Side-chain replacements in a minibinder against methylglyoxal synthase

Target, bacterial methylglyoxal synthase: MKIALIAHDKKKADMVAFVKEHLNVFKAHELYATGTTGSILIKYTGLKIHLKKSGPLGGDQEIGSMVANQLIDMIIFFRDPLTAQPHEPDVSALLRLSDHYEIPLATNRSTADLFINALEK

Starting binder, 75 residues: SGGMSEKEREELLAKLKKIRKFLKKNKFSKSDAKFFKKVIKKFKKLVKSRKHSFEDLKQAILVLKHHIRKVLKAQ

A model of the two together, with the target as the first chain:
């Protein structure tokens, strides 16, 4: 499966912890991430991750393009719902694309844990 | 409220039934078939338990649908 990993700044540590908890699952799949999220994940997990631009530089737009071209099978996007981000408008476009193309999207750890049940052998 | 209506529960069980039929209709290795049967059984329990929202389970079942199709295509 082709999996996109995205986290807001305050959620990057949570994303690292989640991926480390399920390392054997994630290493069995093709991983894509926005640049800052992907760099931190590579540093702390050693996984092979295809880096896209950072969120402020259009990385979510790049992932959205991959969704539209059927190059992404699922998205894990740990959002910070309590802090307004100046660059958040690109997030709405990605959410709309995931709905339109029926790409499963987890926006928190509880939902992402359910997704793991479908991936873990 | 239980968070999920009876109609929503029936919709999710119907989706799992379609995935089960897809598993039977196509040739999978013994290990892959065993894995997907186990996941389908687990998701049926989760739907009946009412511990998760309709949207969360719908998204998780969609992951299962994509995974089973990708495994078939790769063999």
């Amino acid at each position: 499966m082709k999996i996109a990993l995205i986290a807001h700044d305050k959620k990057k540590a949570d994303m690292v912890a989640f991926v480390k908890e399920h390392l054997n699952v994630f290493k069995a799949h093709e991983l894509y991430a926005t640049g800052t999220t992907g760099s931190i994940l590579i540093k702390y997990t050693g996984l092979k991750i295809h880096l896209k631009k950072s969120g402020p530089l259009g990385g979510d737009q790049e992932i959205g393009s991959m969704v539209a071209n059927q190059l992404i099978d699922m998205i894990i996007f740990f959002r910070d719902p309590l802090t307004a981000q100046p660059h958040e408008p690109d997030v709405s476009a990605l959410l709309r694309l995931s709905d339109h193309y029926e790409i499963p999207l987890a926006t928190n750890r509880s939902t992402a844990d359910l997704f793991i049940n479908a991936l873990e052998k | 409220s239980g968070g999920m209506s009876e109609k929503e529960r029936e919709e999710l069980l119907a989706k799992l039934k379609k995935i089960r039929k897809f598993l039977k209709k196509n040739k999978f290795s013994k290990s892959d078939a065993k894995f997907f049967k186990k996941v389908i059984k687990k998701f049926k329990k989760l739907v009946k338990s009412r511990k998760h929202s309709f949207e969360d389970l719908k998204q998780a079942i969609l992951v299962l649908k994509h995974h089973i199709r990708k495994v078939l295509k790769a063999q």

The site centres on the target's last helix, including Thr111, Leu114, Phe115, Asn117, Ala118 and Leu119. Around this largely nonpolar patch lie target Met1, Asp73, Met74, the loop from Glu102 to Leu105, and the terminal Glu120 and Lys121. The binder meets it mainly with helices 2 and 3.

All structures and effects on binding are computational predictions, not measurements. Each round alters the parent sequence, meaning the best binder so far.

Round 1 combines p.Gln59Leu and p.Val63Glu in helix 3. Predicted engagement of the target wanes sharply. In the parent, Gln59 hydrogen-bonds to the target's Leu105 backbone, and Val63 sits among target Met74, Pro104, Phe115, Ala118 and Leu119. The variant cannot be placed reliably. Burying a carboxylate is a plausible cause, but so is removing the glutamine amide.

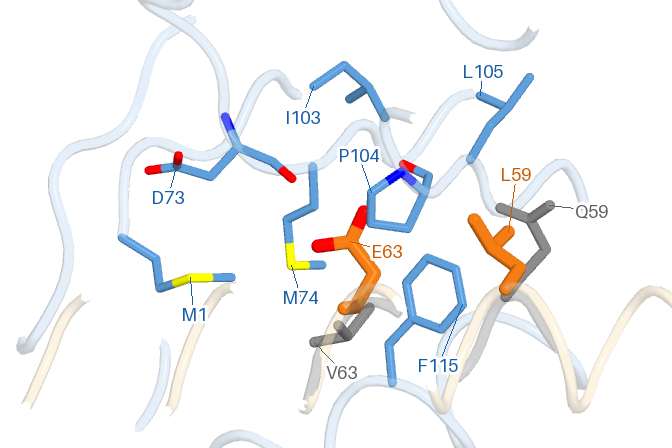
Replacements p.Val63Glu and p.Gln59Leu overlaid on the parent's pose, with old side chains gray, new ones orange, and target residues, including Pro104, Leu105 and Phe115, blue. Here and below, any dashes link polar atoms that lie close in one sampled model; the text counts only contacts that most of the models share.

Following p.His67Lys in helix 3 in round 2, the modelled complex is less stable. Histidine touches target Met1 and Leu119 and hydrogen-bonds to the Ala118 backbone. Lysine keeps only the Met1 contact, suggesting that a flexible chain substitutes poorly for the ring.

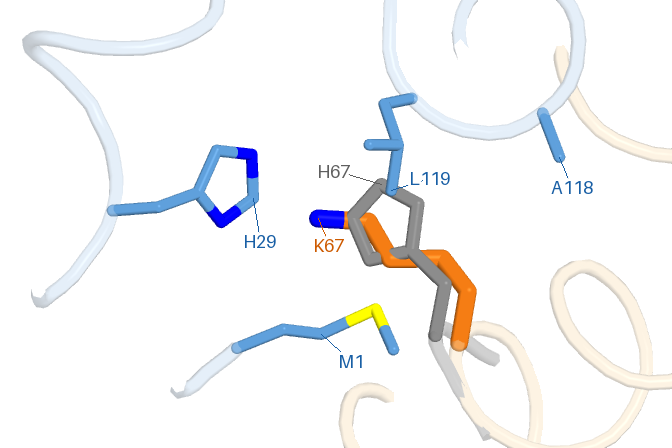
Replacement p.His67Lys near target Met1, Ala118 and Leu119.

With p.Leu62Val and p.Val63Phe in round 3, the binder is predicted to underperform the parent sequence. The shorter Val62 holds target Pro104 but releases Glu102. Binder Phe63 additionally reaches target Met1, yet binder Lys42 and Phe43 lose target Asn117. The bulky ring may prop the surfaces apart, although neither replacement is tested alone.

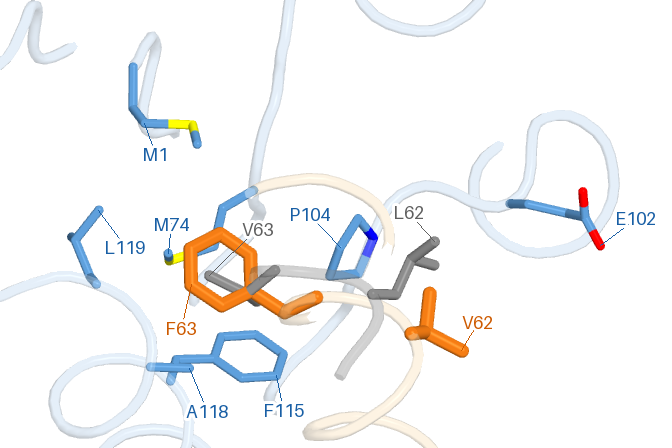
Replacements p.Val63Phe and p.Leu62Val near target Met1, Glu102, Pro104 and Phe115.

In round 4, the p.Leu46Asp variant shows essentially unchanged predicted binding. Either side chain at this helix 2 position only grazes target Leu114, which may explain why a charge is tolerated. The parent sequence stays.

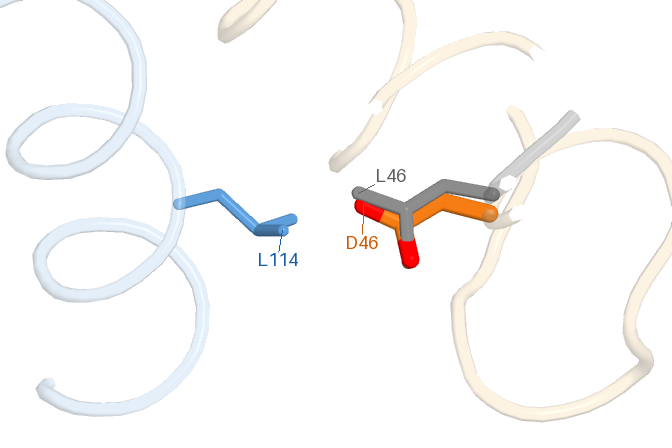
Replacement p.Leu46Asp beside target Leu114.

Round 5 introduces p.Lys48Arg in helix 2, and computed engagement stays about level. The positive charge is conserved and neither residue makes lasting contact with the target. The replacement is not kept.

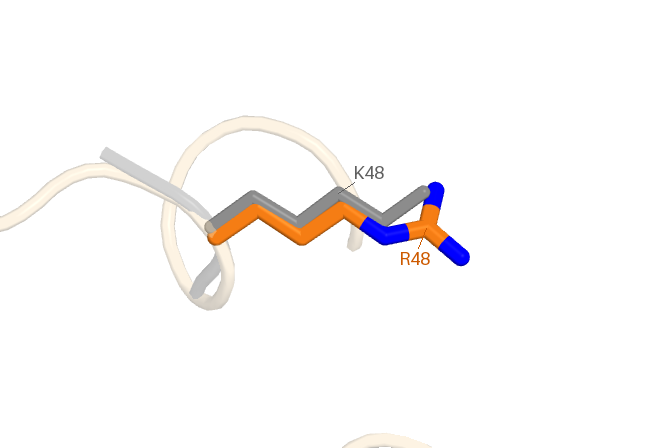
Replacement p.Lys48Arg, with no target residue close enough to draw.

Following p.Phe35Tyr and p.Phe43Trp in helix 2 in round 6, the modelled complex is far less stable. Binder Tyr35 gives up target Leu119 and hydrogen-bonds to the backbone of Asn117, Ala118 and Glu120. Binder Trp43 reaches target Leu114 and trades packing against Asn117 for a hydrogen bond. The added polar contacts apparently fail to compensate for the disturbed packing.

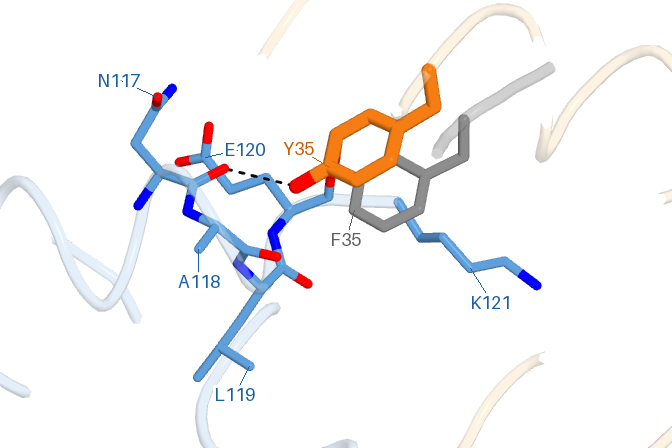
Replacement p.Phe35Tyr beside target residues Asn117 to Lys121.

With p.Lys38Arg in helix 2 in round 7, the binder is expected to outbind the parent sequence, and the replacement is carried forward. Lysine has no persistent partner on the target, and arginine merely brushes target Lys121. So faint a contact does not explain the gain.

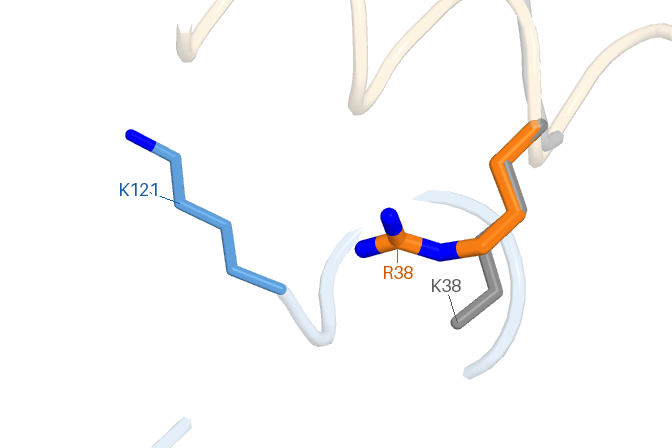
Replacement p.Lys38Arg near target Lys121.

In round 8, the p.Phe43Leu variant shows much poorer predicted binding. Phenylalanine rests against target Asn117 and Ala118, whereas leucine finds no regular contact, and binder Ala60 also loses target Phe115. The reach and flat face of the ring probably matter here.

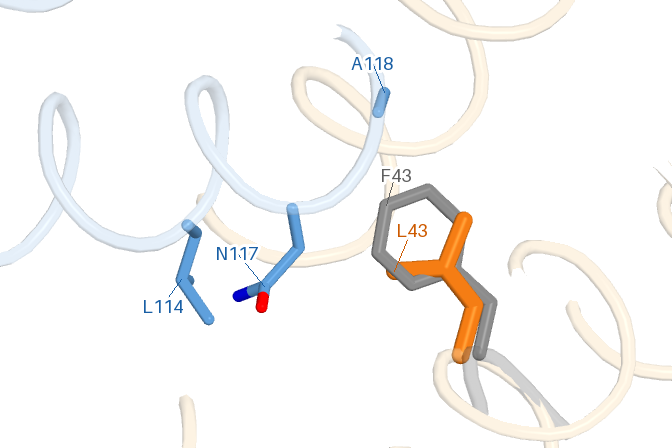
Replacement p.Phe43Leu near target Leu114, Asn117 and Ala118.

Round 9 makes p.Ile19Leu in helix 1, and predicted engagement persists largely unchanged. The residues are similarly hydrophobic, and neither consistently touches the target. The parent keeps isoleucine.

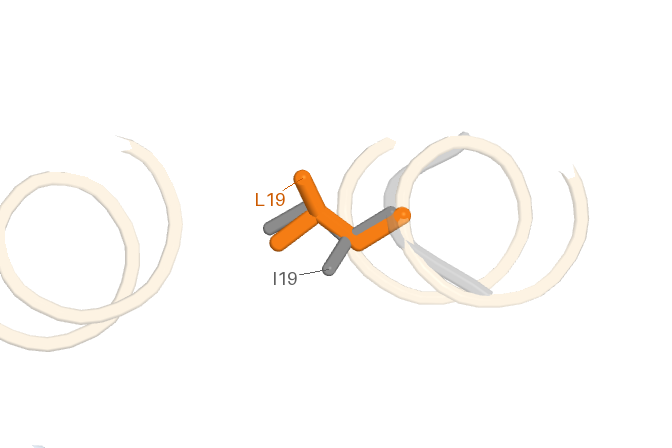
Replacement p.Ile19Leu, with no target residue within drawing range.

Following p.Val63Ala in round 10, the modelled complex is more stable, and this variant becomes the parent sequence. Alanine retains only target Pro104 and Phe115 from valine's broader set of partners. Meanwhile, binder Asp56 gains a hydrogen bond to target Ser110, and binder Gln59 settles against target Leu105 and Thr111, although some packing elsewhere is lost. A smaller side chain may let helix 3 seat more comfortably.

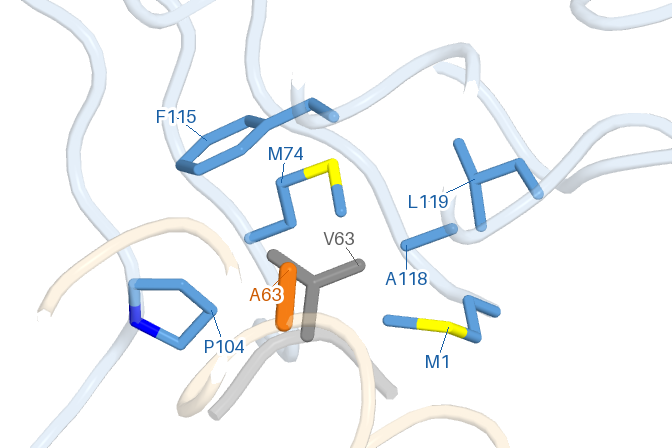
Replacement p.Val63Ala among target Met74, Pro104, Phe115, Ala118 and Leu119.

With p.Leu64Phe in helix 3 in round 11, the binder is predicted to fall far short of the parent sequence. Leucine skims target Ala118, while phenylalanine presses against it. The contacts that binder Asp56 and Gln59 have just gained disappear, suggesting that the ring shifts the helix.

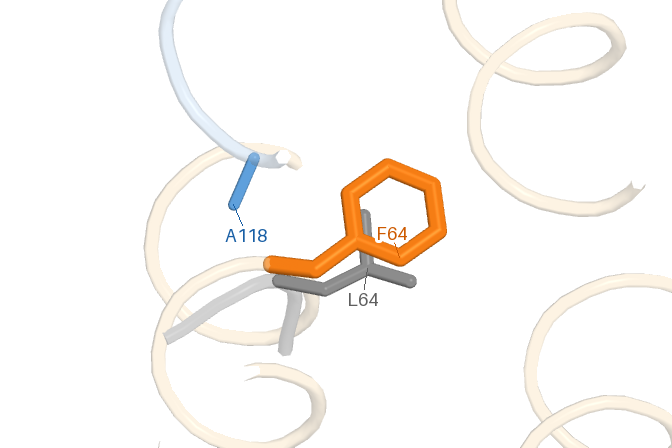
Replacement p.Leu64Phe beside target Ala118.

In round 12, the variant with p.Phe35Tyr alone shows much poorer computed binding. Tyrosine keeps target Glu120 and Lys121 and hydrogen-bonds to the Glu120 backbone, but again loses Leu119. The added hydroxyl is thus enough to impair the design without any replacement at binder position 43.

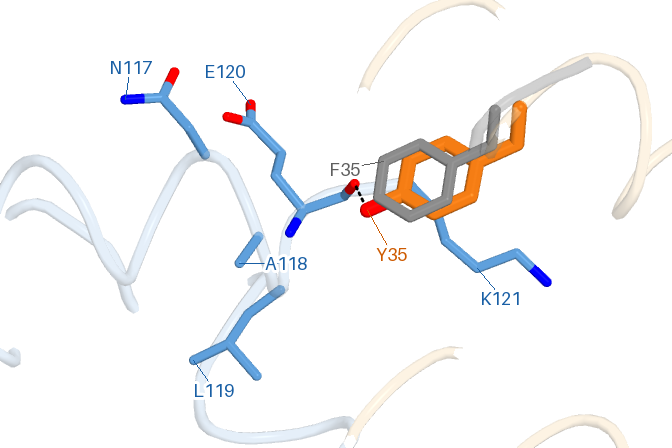
Replacement p.Phe35Tyr near target Leu119, Glu120 and Lys121.

Round 13 pairs p.Asp56Ser with p.His66Thr in helix 3. Predicted engagement intensifies, and both enter the parent sequence. Binder Ser56 drops the hydrogen bond to target Ser110 but keeps the one to Thr111 and now nestles against that residue. Binder Thr66 touches target Met1, replacing histidine's contact with Pro104 and its bond to the Glu102 backbone. In helix 2, Phe35 gains target Ala118 and Val39 gains target Asn117. Compact polar residues may fit these edges better, but their separate contributions are unknown.

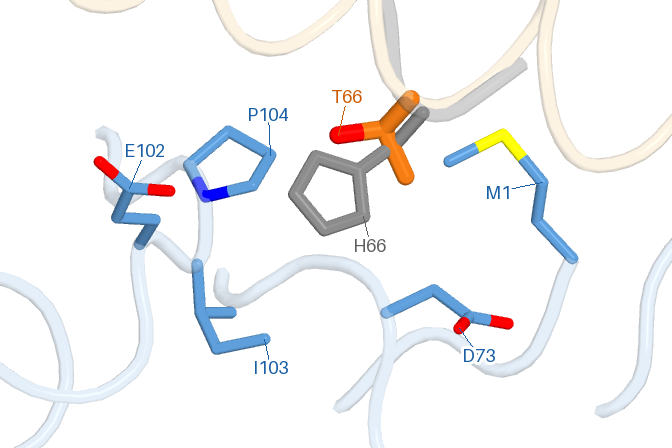
Replacement p.His66Thr near target Met1, Glu102 and Pro104.

Following p.Phe35His in round 14, the modelled complex is less stable. Phenylalanine lies along target Ala118 to Lys121. Histidine keeps Lys121 and bonds to the Glu120 backbone but leaves Ala118 and Leu119. As with tyrosine, a more polar ring seems to sacrifice useful nonpolar contact.

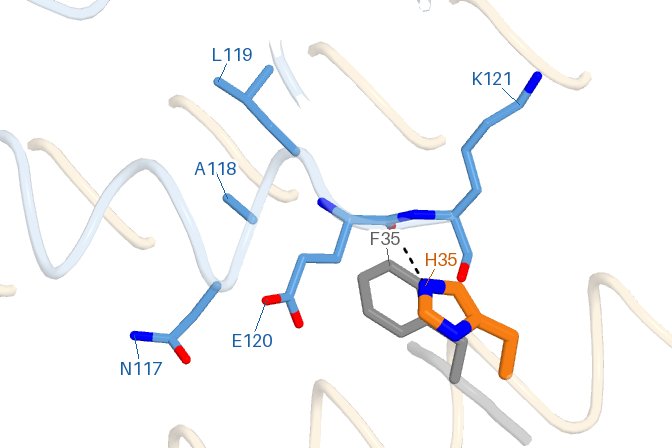
Replacement p.Phe35His beside target residues Asn117 to Lys121.

With p.Gln59Leu and p.His67Ile in round 15, the binder is expected to underperform the parent sequence by a wide margin. Binder Leu59 touches target Thr111 and Phe115, and binder Ile67 touches target Met1, Ala118 and Leu119. Neither side chain can form the parent's hydrogen bonds to the target backbone at Leu105 and Ala118. Their loss is a likely cause, though the cost cannot be divided between them.

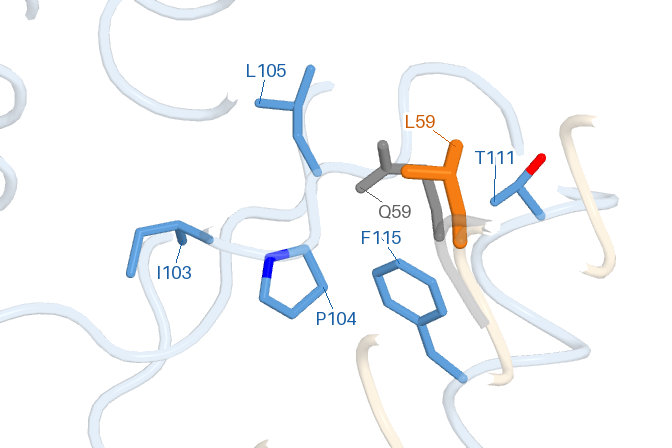
Replacement p.Gln59Leu near target Leu105, Thr111 and Phe115.

In round 16, the p.Leu64Asn variant shows far poorer predicted binding. The binder adopts a different pose, in which asparagine hydrogen-bonds to target Lys20 instead of lying near Ala118 as leucine does. Despite its light contact, leucine may help maintain the parent's arrangement through its size and hydrophobicity.

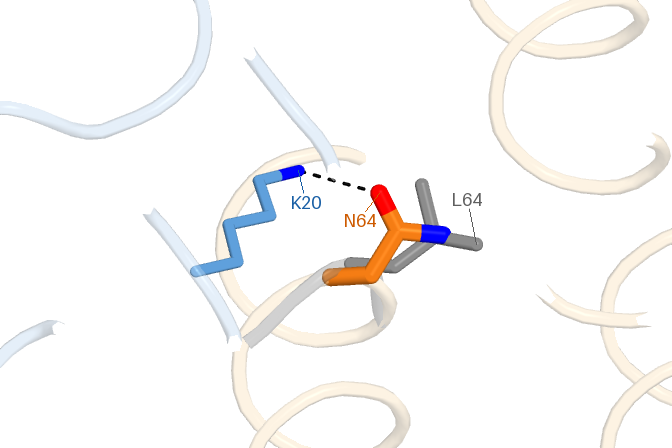
Replacement p.Leu64Asn beside target Lys20, with the parent binder overlaid on the new pose.

Round 17 combines p.Val39Asn in helix 2 with p.Leu62Lys in helix 3, and computed engagement wanes steeply. Binder Asn39 only skirts target Asn117, where valine makes firm contact. Binder Lys62 retains target Glu102 and Pro104 but loses Ile103, and binder Phe35 parts from target Ala118 and Leu119. Either polar replacement could be loosening the packing.

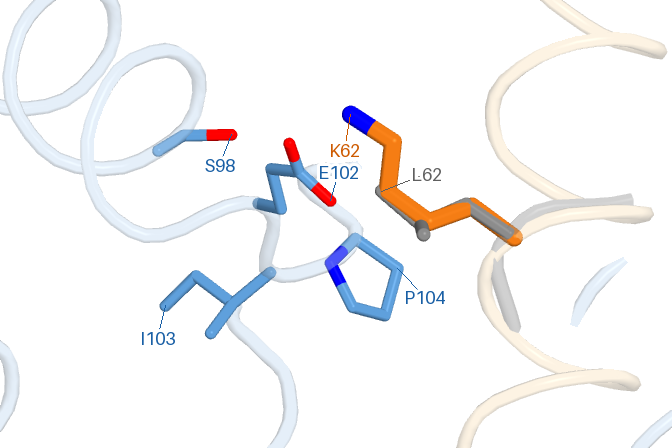
Replacement p.Leu62Lys near target Glu102, Ile103 and Pro104.

Following p.Phe35Tyr in round 18, now on the parent carrying Ser56 and Thr66, the modelled complex is less stable. Tyrosine once more bonds to the target's Glu120 backbone, this time giving up both Ala118 and Leu119. The preference for phenylalanine holds in this background too.

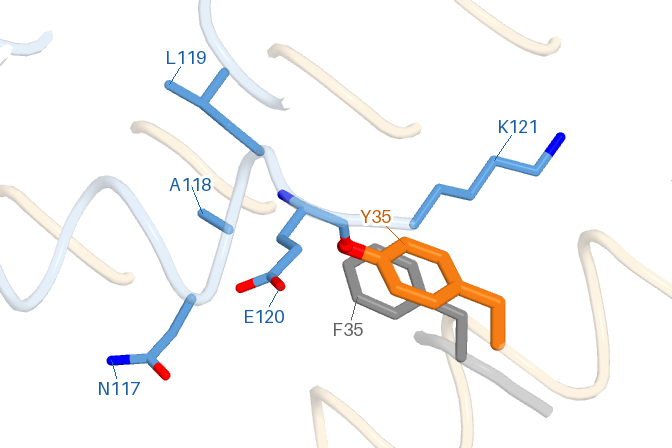
Replacement p.Phe35Tyr near target Ala118, Leu119 and Glu120.

The best design is that of round 13, carrying p.Lys38Arg, p.Asp56Ser, p.Val63Ala and p.His66Thr. Its predicted binding is far better than that of the starting binder, and its interface is modelled with confidence.

Final binder: SGGMSEKEREELLAKLKKIRKFLKKNKFSKSDAKFFKRVIKKFKKLVKSRKHSFESLKQAILALKTHIRKVLKAQ

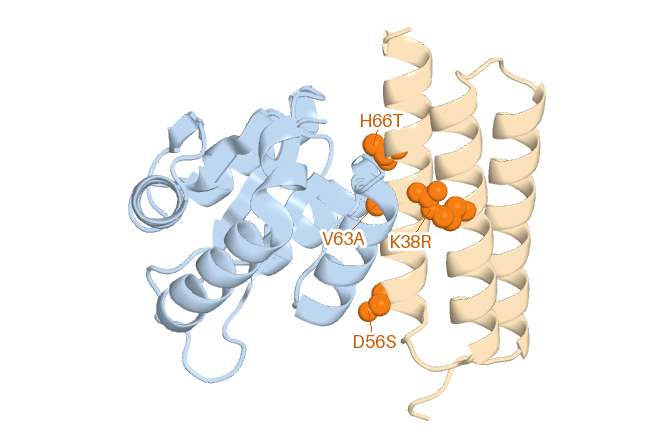
The final complex, with the target pale blue, the binder pale orange, and side chains that differ from the start as orange spheres.

Against this target, the predictions favor phenylalanine at binder positions 35 and 43, covering the target from Asn117 to Lys121. In helix 3 they favor a small Ala63 against target Pro104 and Phe115, flanked by binder Gln59 and His67, whose side chains hydrogen-bond to the target backbone. Binder position 64 does best with leucine, and position 38 with arginine, the latter for unclear reasons. Evidence from paired replacements also supports small hydroxyl-bearing residues at binder positions 56 and 66 and keeping the aliphatic Val39 and Leu62. Binder Asp32 and Lys70 form salt bridges with target Lys121 and Asp73, respectively, but their importance is untested.

The predictions disfavor polar rings at binder position 35, leucine at 43, lysine at 67, and an aromatic ring or amide at 64. Less certainly, they argue against bulk or charge at 63 and purely hydrophobic residues at 59 and 67. Overall, they favor a close nonpolar fit that preserves the existing hydrogen bonds to the target backbone.